# Side-chain swaps in a nanobody against Venturia heat shock cognate 70

The target was heat shock cognate 70 from Venturia, possibly a single domain of it: MNRLPSGRINYLIRENEDYENEDGIEAERQQAKNRLEDYVHKLRDSIDDPAMNKKIGAGDKAKLYNQVVDVIAWLDGGSEMASSETYAKKKQELEDIAVPMIGRL

The starting nanobody, numbered sequentially along its chain, was: QVQLVESGGGLVQAGGSLRLSCAASGFIFNIKRMAWYRQAPGKEREWVAAIFDDYDIIKYADSVKGRFTISRDNAKNTVYLQMNSLKPEDTAVYYCYVKSEGKYWGQGTQVTVSA

Co-folded model of the target and the binder:
């Protein structure tokens, strides 16, 4: 976090308002990112679970796992400036595929 | 401190080939993923190819399937990217990436494919 500029009170008030808005947007982005990360890791763990493996068909498992690794690769280095909406959309896309196969996590 | 060092980039004509290498300057324990990403001017960084430790899954971006091959040398903690049938749209800075306890990124190597 950069040091707030010094100066007159009016300047600091306006800078503080801009700073607070940027913090709120960043907080929403991080929350959305965390929700996607939590979901994709839980999904990966479920796919690796031996009991779940017996319940999921091989084709469905492969399809689901391909989606999981795509999201993980994107999270690792392709999502640098993604919006909260983008993270939420990717989570929803994963749920749309996963929930019919293994239920809600 | 461990550093990832890429090599093998350069200028090549369309249809040509390049082999990128990425070597770690020391040990990286508990490697979970090794990958190549690229970033073209004015574009977001995108993943190109990855090796995941789960099920030894190797995955490629659609734009490079059938042309690029990722591989690793277990003894040297080295990952390679063989790039064949190169196209001008493959022009980018290519970054080596390793995920373990933390994220390790190389400084990048420029690949330029002329028409």
């Amino acid at each position: 976090m950069n040091r707030l500029p010094s100066g007159r009170i009016n300047y600091l008030i306006r800078e503080n308002e801009d700073y607070e808005n940027e913090d709120g947007i960043e907080a929403e982005r991080q929350q959305a990112k965390n929700r996607l990360e939590d979901y994709v890791h839980k999904l990966r763990d479920s796919i690796d679970d031996p009991a779940m493996n017996k319940k999921i068909g091989a084709g469905d498992k492969a399809k689901l796992y391909n989606q999981v690794v795509d999201v993980i690769a994107w999270l690792d280095g392709g999502s640098e400036m993604a919006s909260s909406e983008t993270y939420a959309k990717k989570k929803q896309e994963l749920e749309d595929i996963a929930v019919p196969m293994i239920g809600r996590l | 401190q461990v550093q990832l060092v890429e090599s093998g980039g350069g200028l090549v004509q369309a249809g040509g080939s390049l082999r990128l290498s990425c070597a770690a300057s020391g040990f990286i324990f508990n490697i979970k993923r090794m990958a190549w990403y690229r970033q073209a001017p004015g574009k977001e960084r995108e993943w190109v190819a990855a090796i995941f430790d789960d099920y030894d899954i190797i995955k490629y971006a659609d734009s490079v399937k059938g042309r690029f091959t990722i591989s690793r040398d277990n003894a040297k903690n080295t990952v390679y990217l063989q790039m064949n049938s190169l196209k001008p749209e493959d022009t980018a800075v290519y970054y080596c990436y390793v995920k373990s306890e933390g994220k390790y990124w190389g400084q990048g190597t420029q690949v330029t494919v002329s028409a």

Nothing here was measured, and every statement about binding was inferred from predicted structures.

## Around the target's Arg44 and Asp76

Trial 1 was R33L/K103R. In CDR1, Arg33 lay against the target's Ile72 and formed a salt bridge with Asp76, though it also sat near the like-charged Arg44. In CDR3, Lys103 hydrogen-bonded to the backbone of the same Asp76. Predicted binding was reduced, and the variant could not be placed reliably on the target. Leucine cannot form a salt bridge, but either swap could have been responsible.

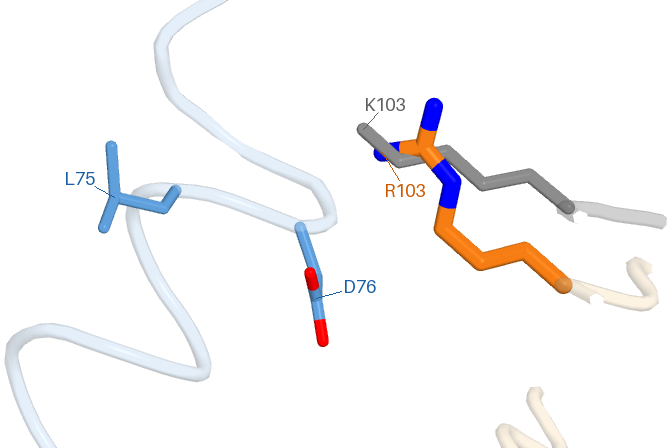
K103R is shown near the target's Leu75 and Asp76, with the old side chain gray, the new one orange and target residues blue. Dashes in these pictures mark polar contacts in a single prediction; the text follows the consensus of the predictions, so the two can differ.

Trial 2, D54L/K59G, changed two charged CDR2 residues. Asp54 paired with the target's Arg44, while Lys59 paired with Asp70 and rested on Asn66 and Val69. The variant was predicted to bind worse and had no dependable pose. Giving up two salt bridges at once was a plausible cause.

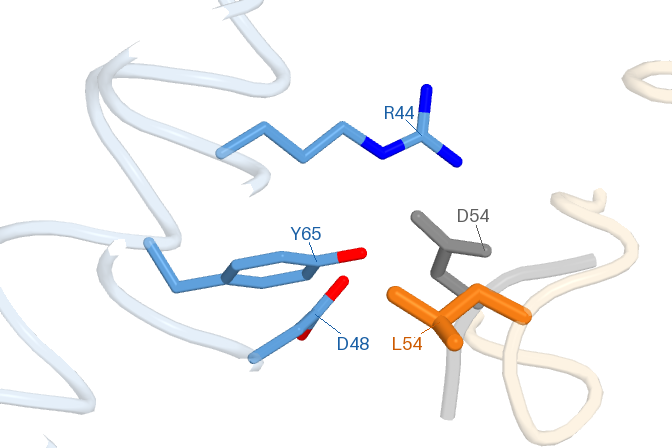
D54L is laid onto the parent's pose beside the target's Arg44, Asp48 and Tyr65.

Trial 3 combined F52Y/D54G/I57T/Y97I. Besides Asp54, it replaced Phe52, which covered the target's Val69 and Ile72, Ile57, which leaned on Tyr65, and Tyr97, which hydrogen-bonded to Asp76. The set was expected to reduce affinity. No convincing complex emerged, and the blame could not be divided among the swaps.

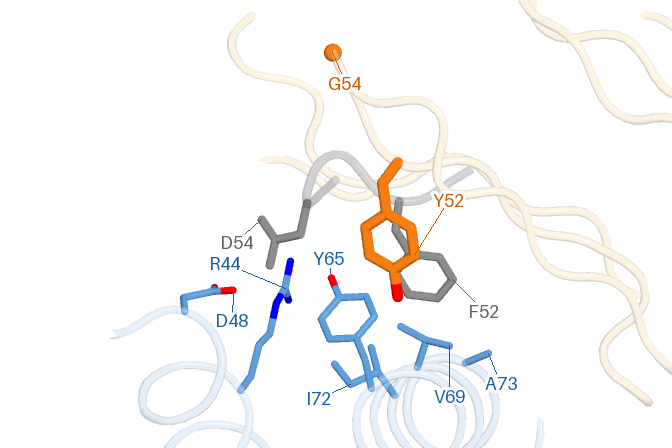
F52Y and D54G are laid onto the parent's pose near the target's Arg44, Val69, Ile72 and Ala73.

Trial 4 tested D54V alone, replacing the aspartate that paired with the target's Arg44. Predicted binding was again reduced, with the binder's placement uncertain. Valine is close to aspartate in size but uncharged, which pointed to the carboxylate as the useful feature.

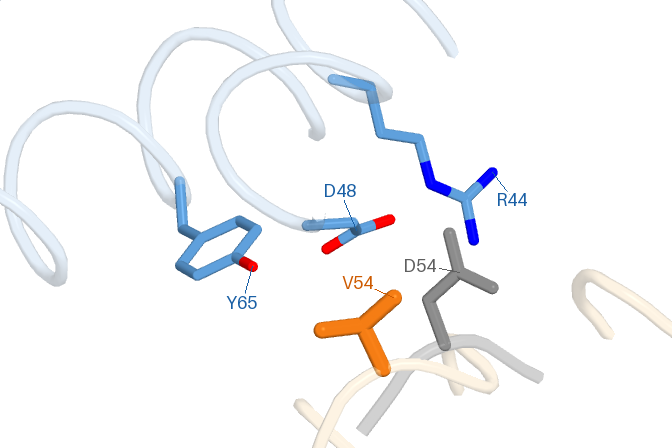
D54V is shown with the target's Arg44, Asp48 and Tyr65.

In trial 5, D54H put a polar ring in place of that same partner of the target's Arg44. This variant was also predicted to bind worse and lacked a settled pose. Histidine can hydrogen-bond but offers no negative charge, so polarity alone was apparently not enough.

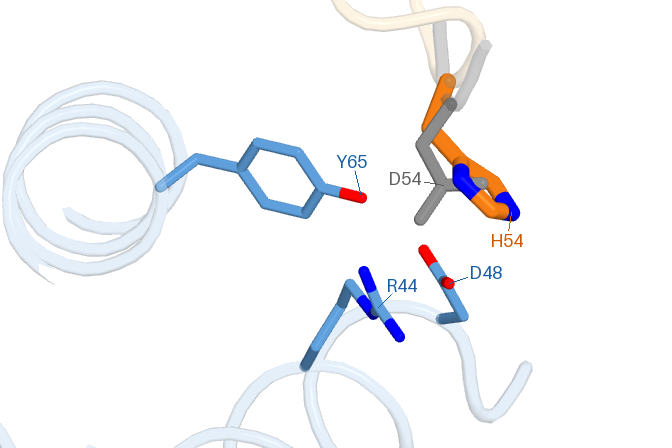
D54H is shown with the target's Arg44, Asp48 and Tyr65.

## The CDR2 aromatics and their neighbors

Trial 6 was R33S/F52I/Y55K/Y97H. Tyr55 hydrogen-bonded to the target's Asp48 and lay against Tyr65, and the other three residues contacted Val69, Ile72 and Asp76 between them. These swaps were expected to reduce affinity, and no trustworthy binding mode was found. Shrinking or removing several aromatic rings may have cost too much packing, though no swap was isolated.

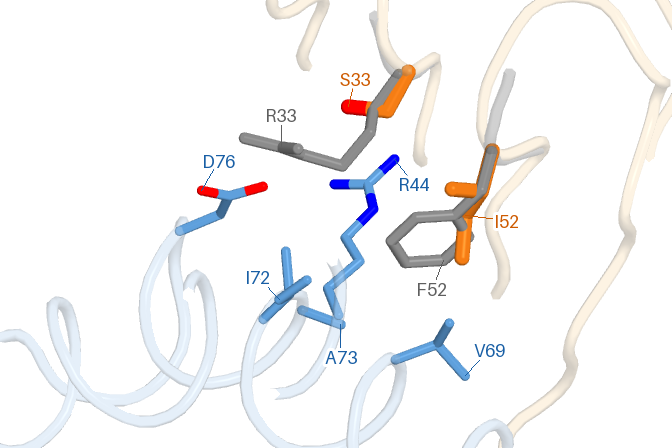
R33S and F52I are laid onto the parent's pose near the target's Arg44, Val69, Ile72 and Asp76.

Trial 7, F52S/D54K/Y55F/K103N, altered the residues facing the target's Val69 and Ile72, Arg44, Asp48 and Tyr65, and the Asp76 backbone, respectively. Predicted binding was reduced and the pose was unresolved. Lys54 would have set a positive charge against the target's Arg44, a likely liability that left the other swaps hard to judge.

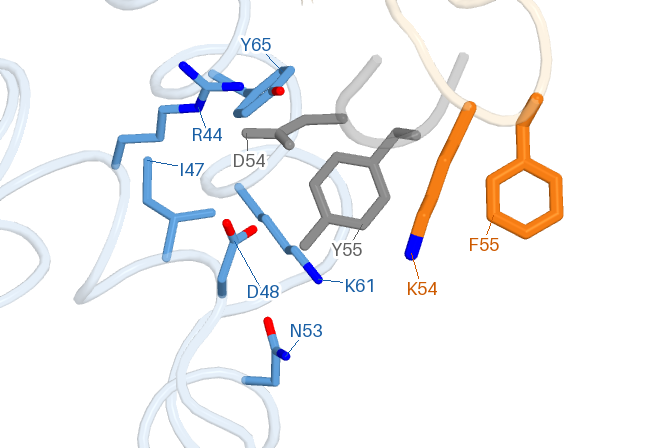
Y55F and D54K are laid onto the parent's pose near the target's Arg44, Ile47, Asp48 and Tyr65.

Trial 8 took R33L by itself, removing the arginine that touched the target's Ile72 and Asp76. The nanobody was predicted to bind worse, with no reliable pose. This swap alone could therefore have accounted for trial 1. A purely hydrophobic side chain was probably a poor fit between the target's charged Arg44 and Asp76.

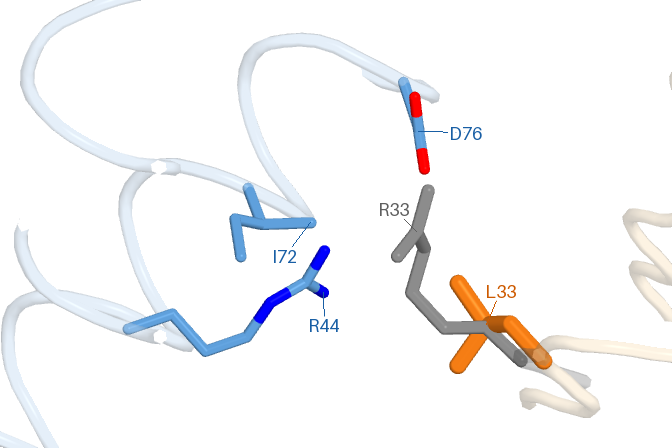
R33L is shown with the target's Arg44, Ile72 and Asp76.

Trial 9, F52Y/K103A, added a hydroxyl to the ring on the target's Val69 and Ile72 and removed the lysine that reached the Asp76 backbone. The pair was expected to reduce affinity, and the complex was poorly defined. Either a hydroxyl on a nonpolar patch or the lost hydrogen bond could have explained it.

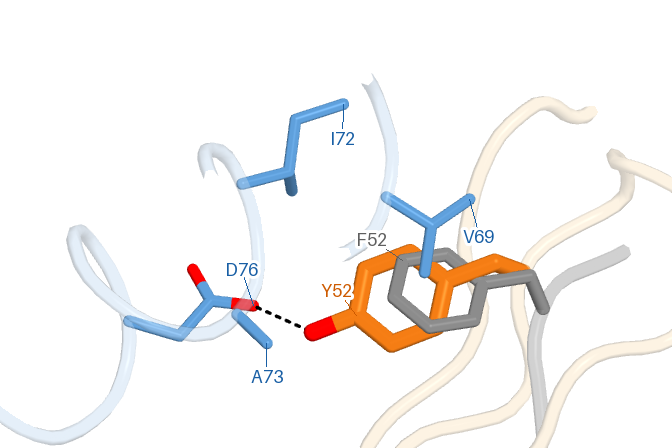
F52Y is shown with the target's Val69, Ile72, Ala73 and Asp76.

Trial 10 applied R33N/D53L/Y55F/K99R, still to the starting sequence. Arg33 bridged to the target's Asp76 and Tyr55 contacted Asp48 and Tyr65, whereas Asp53 and Lys99 had no persistent contacts. Predicted binding was greatly improved, and this became the parent sequence.

Asn33 now hydrogen-bonded to the target's Arg44, where there had been a like-charge pairing. Phe55 nestled among the target's Arg44, Ile47, Asp48, Tyr65 and Val69. Arg99 hydrogen-bonded to the target's His41 and formed a salt bridge with Asp76, while Leu53 made no lasting contact. Elsewhere, the binder's Lys103 traded its backbone hydrogen bond for a salt bridge with Asp76, and its framework Glu44 met the target's Met81. Less repulsion and broader packing were both plausible reasons, but the credit belonged to the set.

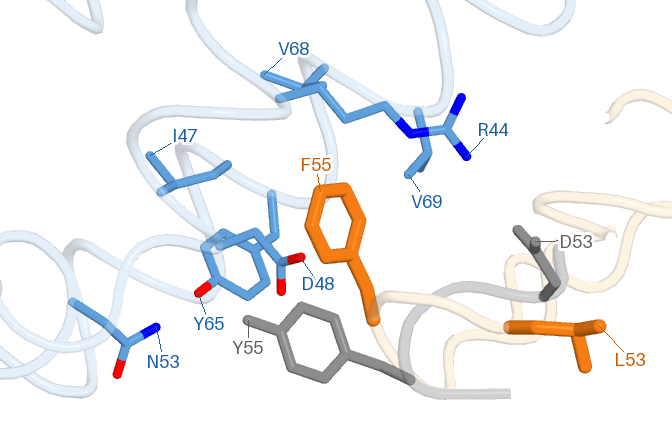
Y55F and D53L are shown near the target's Arg44, Ile47, Asp48, Tyr65 and Val69.

Trial 11, F55I/Y97K, replaced the phenylalanine between the target's Ile47 and Tyr65 and the tyrosine bonded to Asp76. The variant was predicted to bind far worse and could not be positioned with confidence. Isoleucine may have filled the space less well than a flat ring, and Lys97 may have crowded the positive charges already around the target's Asp76.

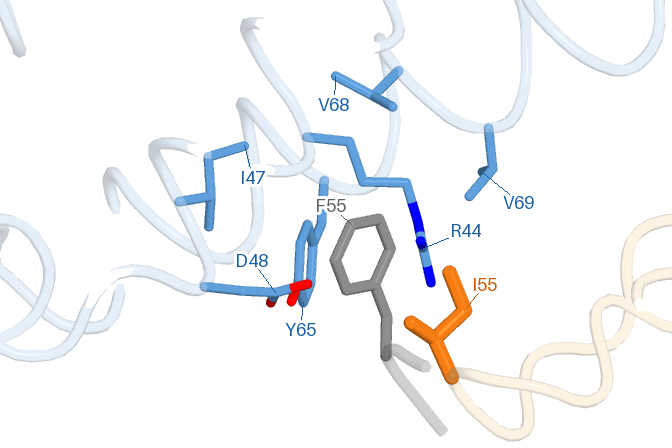
F55I is shown with the target's Arg44, Ile47, Asp48, Tyr65 and Val69.

## Along the target's Tyr65 to Asp70 stretch

Trial 12 was K59R. In the parent sequence, Lys59 rested on the target's Val69 and paired with Asp70. The swap was expected to enhance affinity and was carried forward. Arg59 kept both contacts and also reached the target's Asn66. Its longer side chain and broad guanidinium group probably covered more of the helix while preserving the charge.

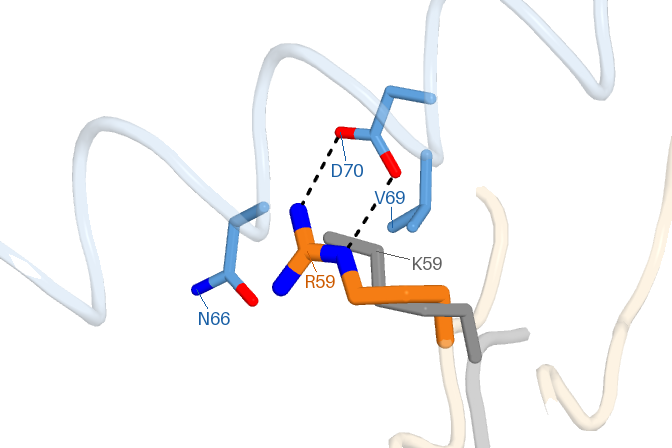
K59R is shown with the target's Asn66, Val69 and Asp70.

Trial 13, I57Q, changed the isoleucine lying on the target's Tyr65. Predicted binding was sharply reduced. Gln57 still touched Tyr65, the binder's Phe55 gained the target's Val68, and its Glu44 lost Met81. These small shifts did not explain so large a drop, though a polar amide may have suited the aromatic ring less well than a branched hydrocarbon.

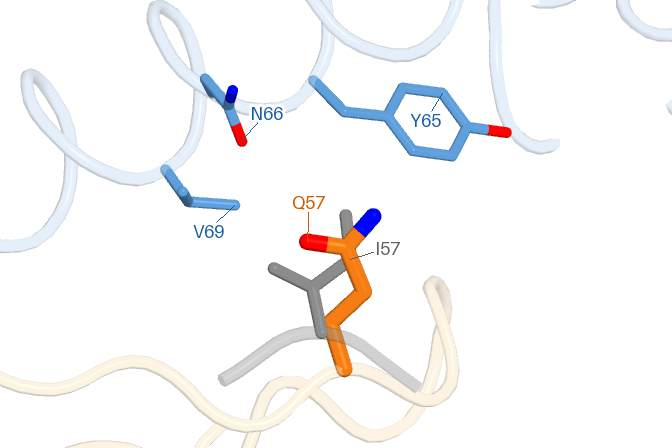
I57Q is shown with the target's Tyr65, Asn66 and Val69.

## The charge network and the patch beside Ile47

Trial 14 was N33D/R99K. Asn33 hydrogen-bonded to the target's Arg44, and Arg99 paired with Asp76 while sitting close to Arg44's positive charge. This variant was predicted to bind better and became the parent sequence.

Asp33 formed a salt bridge with the target's Arg44, although it lay near the like-charged Asp76. Lys99, the original residue at that position, kept the Asp76 bridge and also packed against that residue, still close to Arg44. The binder's Phe52 lost touch with the target's Ile72. The new ion pair may have outweighed these costs, but the two swaps were not separated.

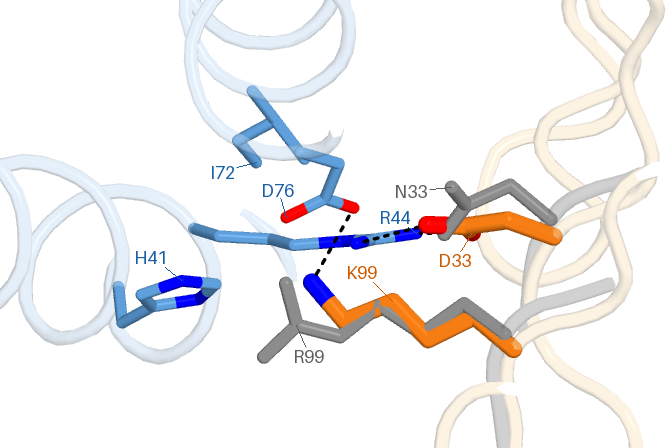
R99K and N33D are shown with the target's His41, Arg44, Ile72 and Asp76.

In trial 15, D33L/Y97W replaced the aspartate paired with the target's Arg44 and the tyrosine bonded to Asp76. The change was expected to reduce affinity severely, and no credible pose remained. This agreed with the earlier Leu33 results, though the bulkier tryptophan, which lacks tyrosine's hydroxyl, may have contributed.

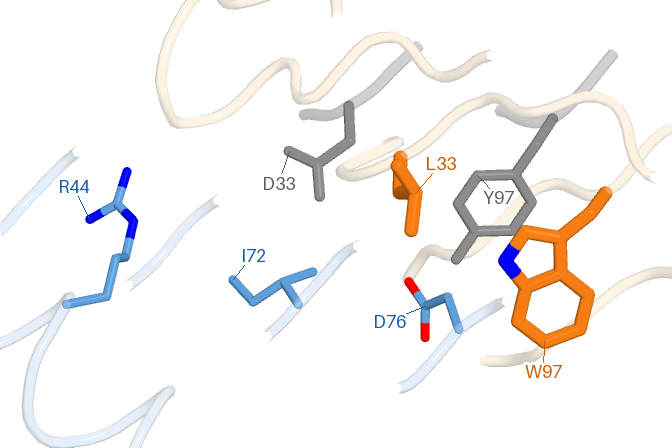
D33L and Y97W are shown with the target's Arg44, Ile72 and Asp76.

Trial 16 combined L53I/F55Y/D56N/R59K. Leu53 and Asp56 had no regular target contacts, Phe55 sat between the target's Ile47 and Tyr65, and Arg59 spanned Asn66, Val69 and Asp70. Predicted binding was much reduced, with the placement unclear. Two of the swaps undid changes from earlier gains, and the others could have affected the shape of CDR2.

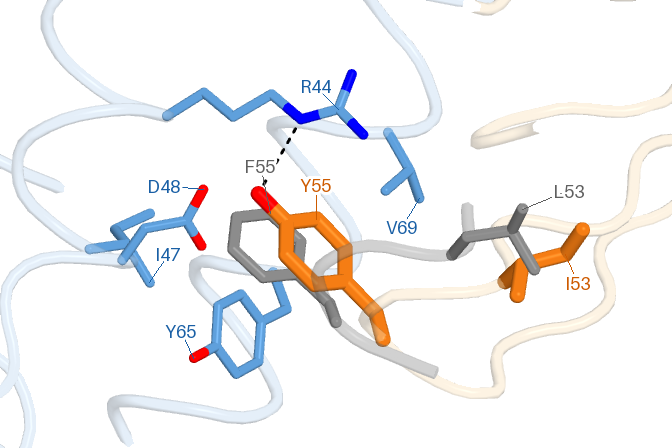
F55Y and L53I are shown near the target's Arg44, Ile47, Asp48, Tyr65 and Val69.

Trial 17 made only F55Y/R59K, replacing the ring beside the target's Ile47 and the arginine that reached Asn66. It too was predicted to bind far worse, so the swaps at 53 and 56 were not needed for a large loss.

Tyr55 hydrogen-bonded to the backbone of the target's Arg44 and touched Val68, but lost Ile47. Lys59 kept the Asp70 bridge without reaching Asn66, and the binder's framework Trp47 lost the target's Asp70 and Trp74. The new hydrogen bond apparently did not repay the lost packing. Trial 12 had already favored arginine at 59, so the hydroxyl's share remained uncertain.

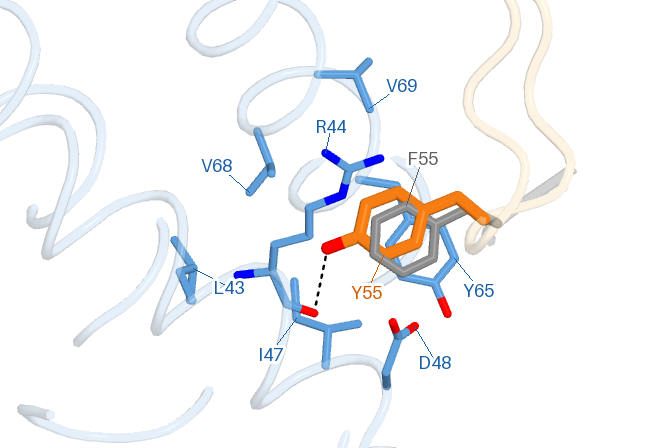
F55Y is shown with the target's Arg44, Ile47, Asp48, Tyr65, Val68 and Val69.

## The interface as a whole

The best design came from trial 14 and differed from the start by R33D/D53L/Y55F/K59R. It was predicted to bind far better than the starting nanobody, with moderate confidence in the modelled interface.

Its sequence was: QVQLVESGGGLVQAGGSLRLSCAASGFIFNIKDMAWYRQAPGKEREWVAAIFLDFDIIRYADSVKGRFTISRDNAKNTVYLQMNSLKPEDTAVYYCYVKSEGKYWGQGTQVTVSA

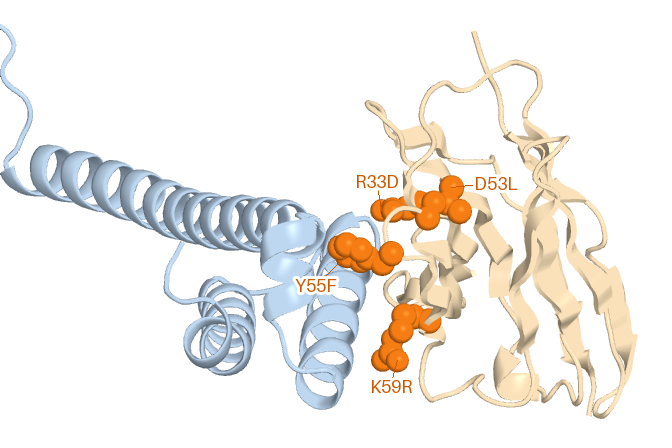
The final complex is shown with the target pale blue, the binder pale orange and the side chains that differ from the start as orange spheres.

The predictions favored answering each exposed target charge with its opposite. The target's Arg44 was best met by the binder's Asp54 and Asp33, and its Asp70 by Arg59 rather than lysine. The target's Asp76 was held by Lys99, Lys103 and a hydrogen bond from Tyr97. Every variant that replaced Tyr97 had reduced predicted binding, though each also carried other swaps.

Alongside those charges, the predictions favored nonpolar side chains: Phe55 in the patch formed by the target's Ile47, Tyr65 and Val69, Ile57 on Tyr65, and Phe52 on Val69. The framework residues Tyr37, Arg45, Trp47 and Trp105 covered the target's surface around Ala73 to Gly77 and were never varied. Leu53 made no steady contact, so its value was unknown.

The clearest things to avoid, from single swaps, were removing the negative charge at binder position 54, placing leucine at 33 and placing glutamine at 57. With less certainty, the predictions also disfavored adding a hydroxyl to the rings at 52 and 55.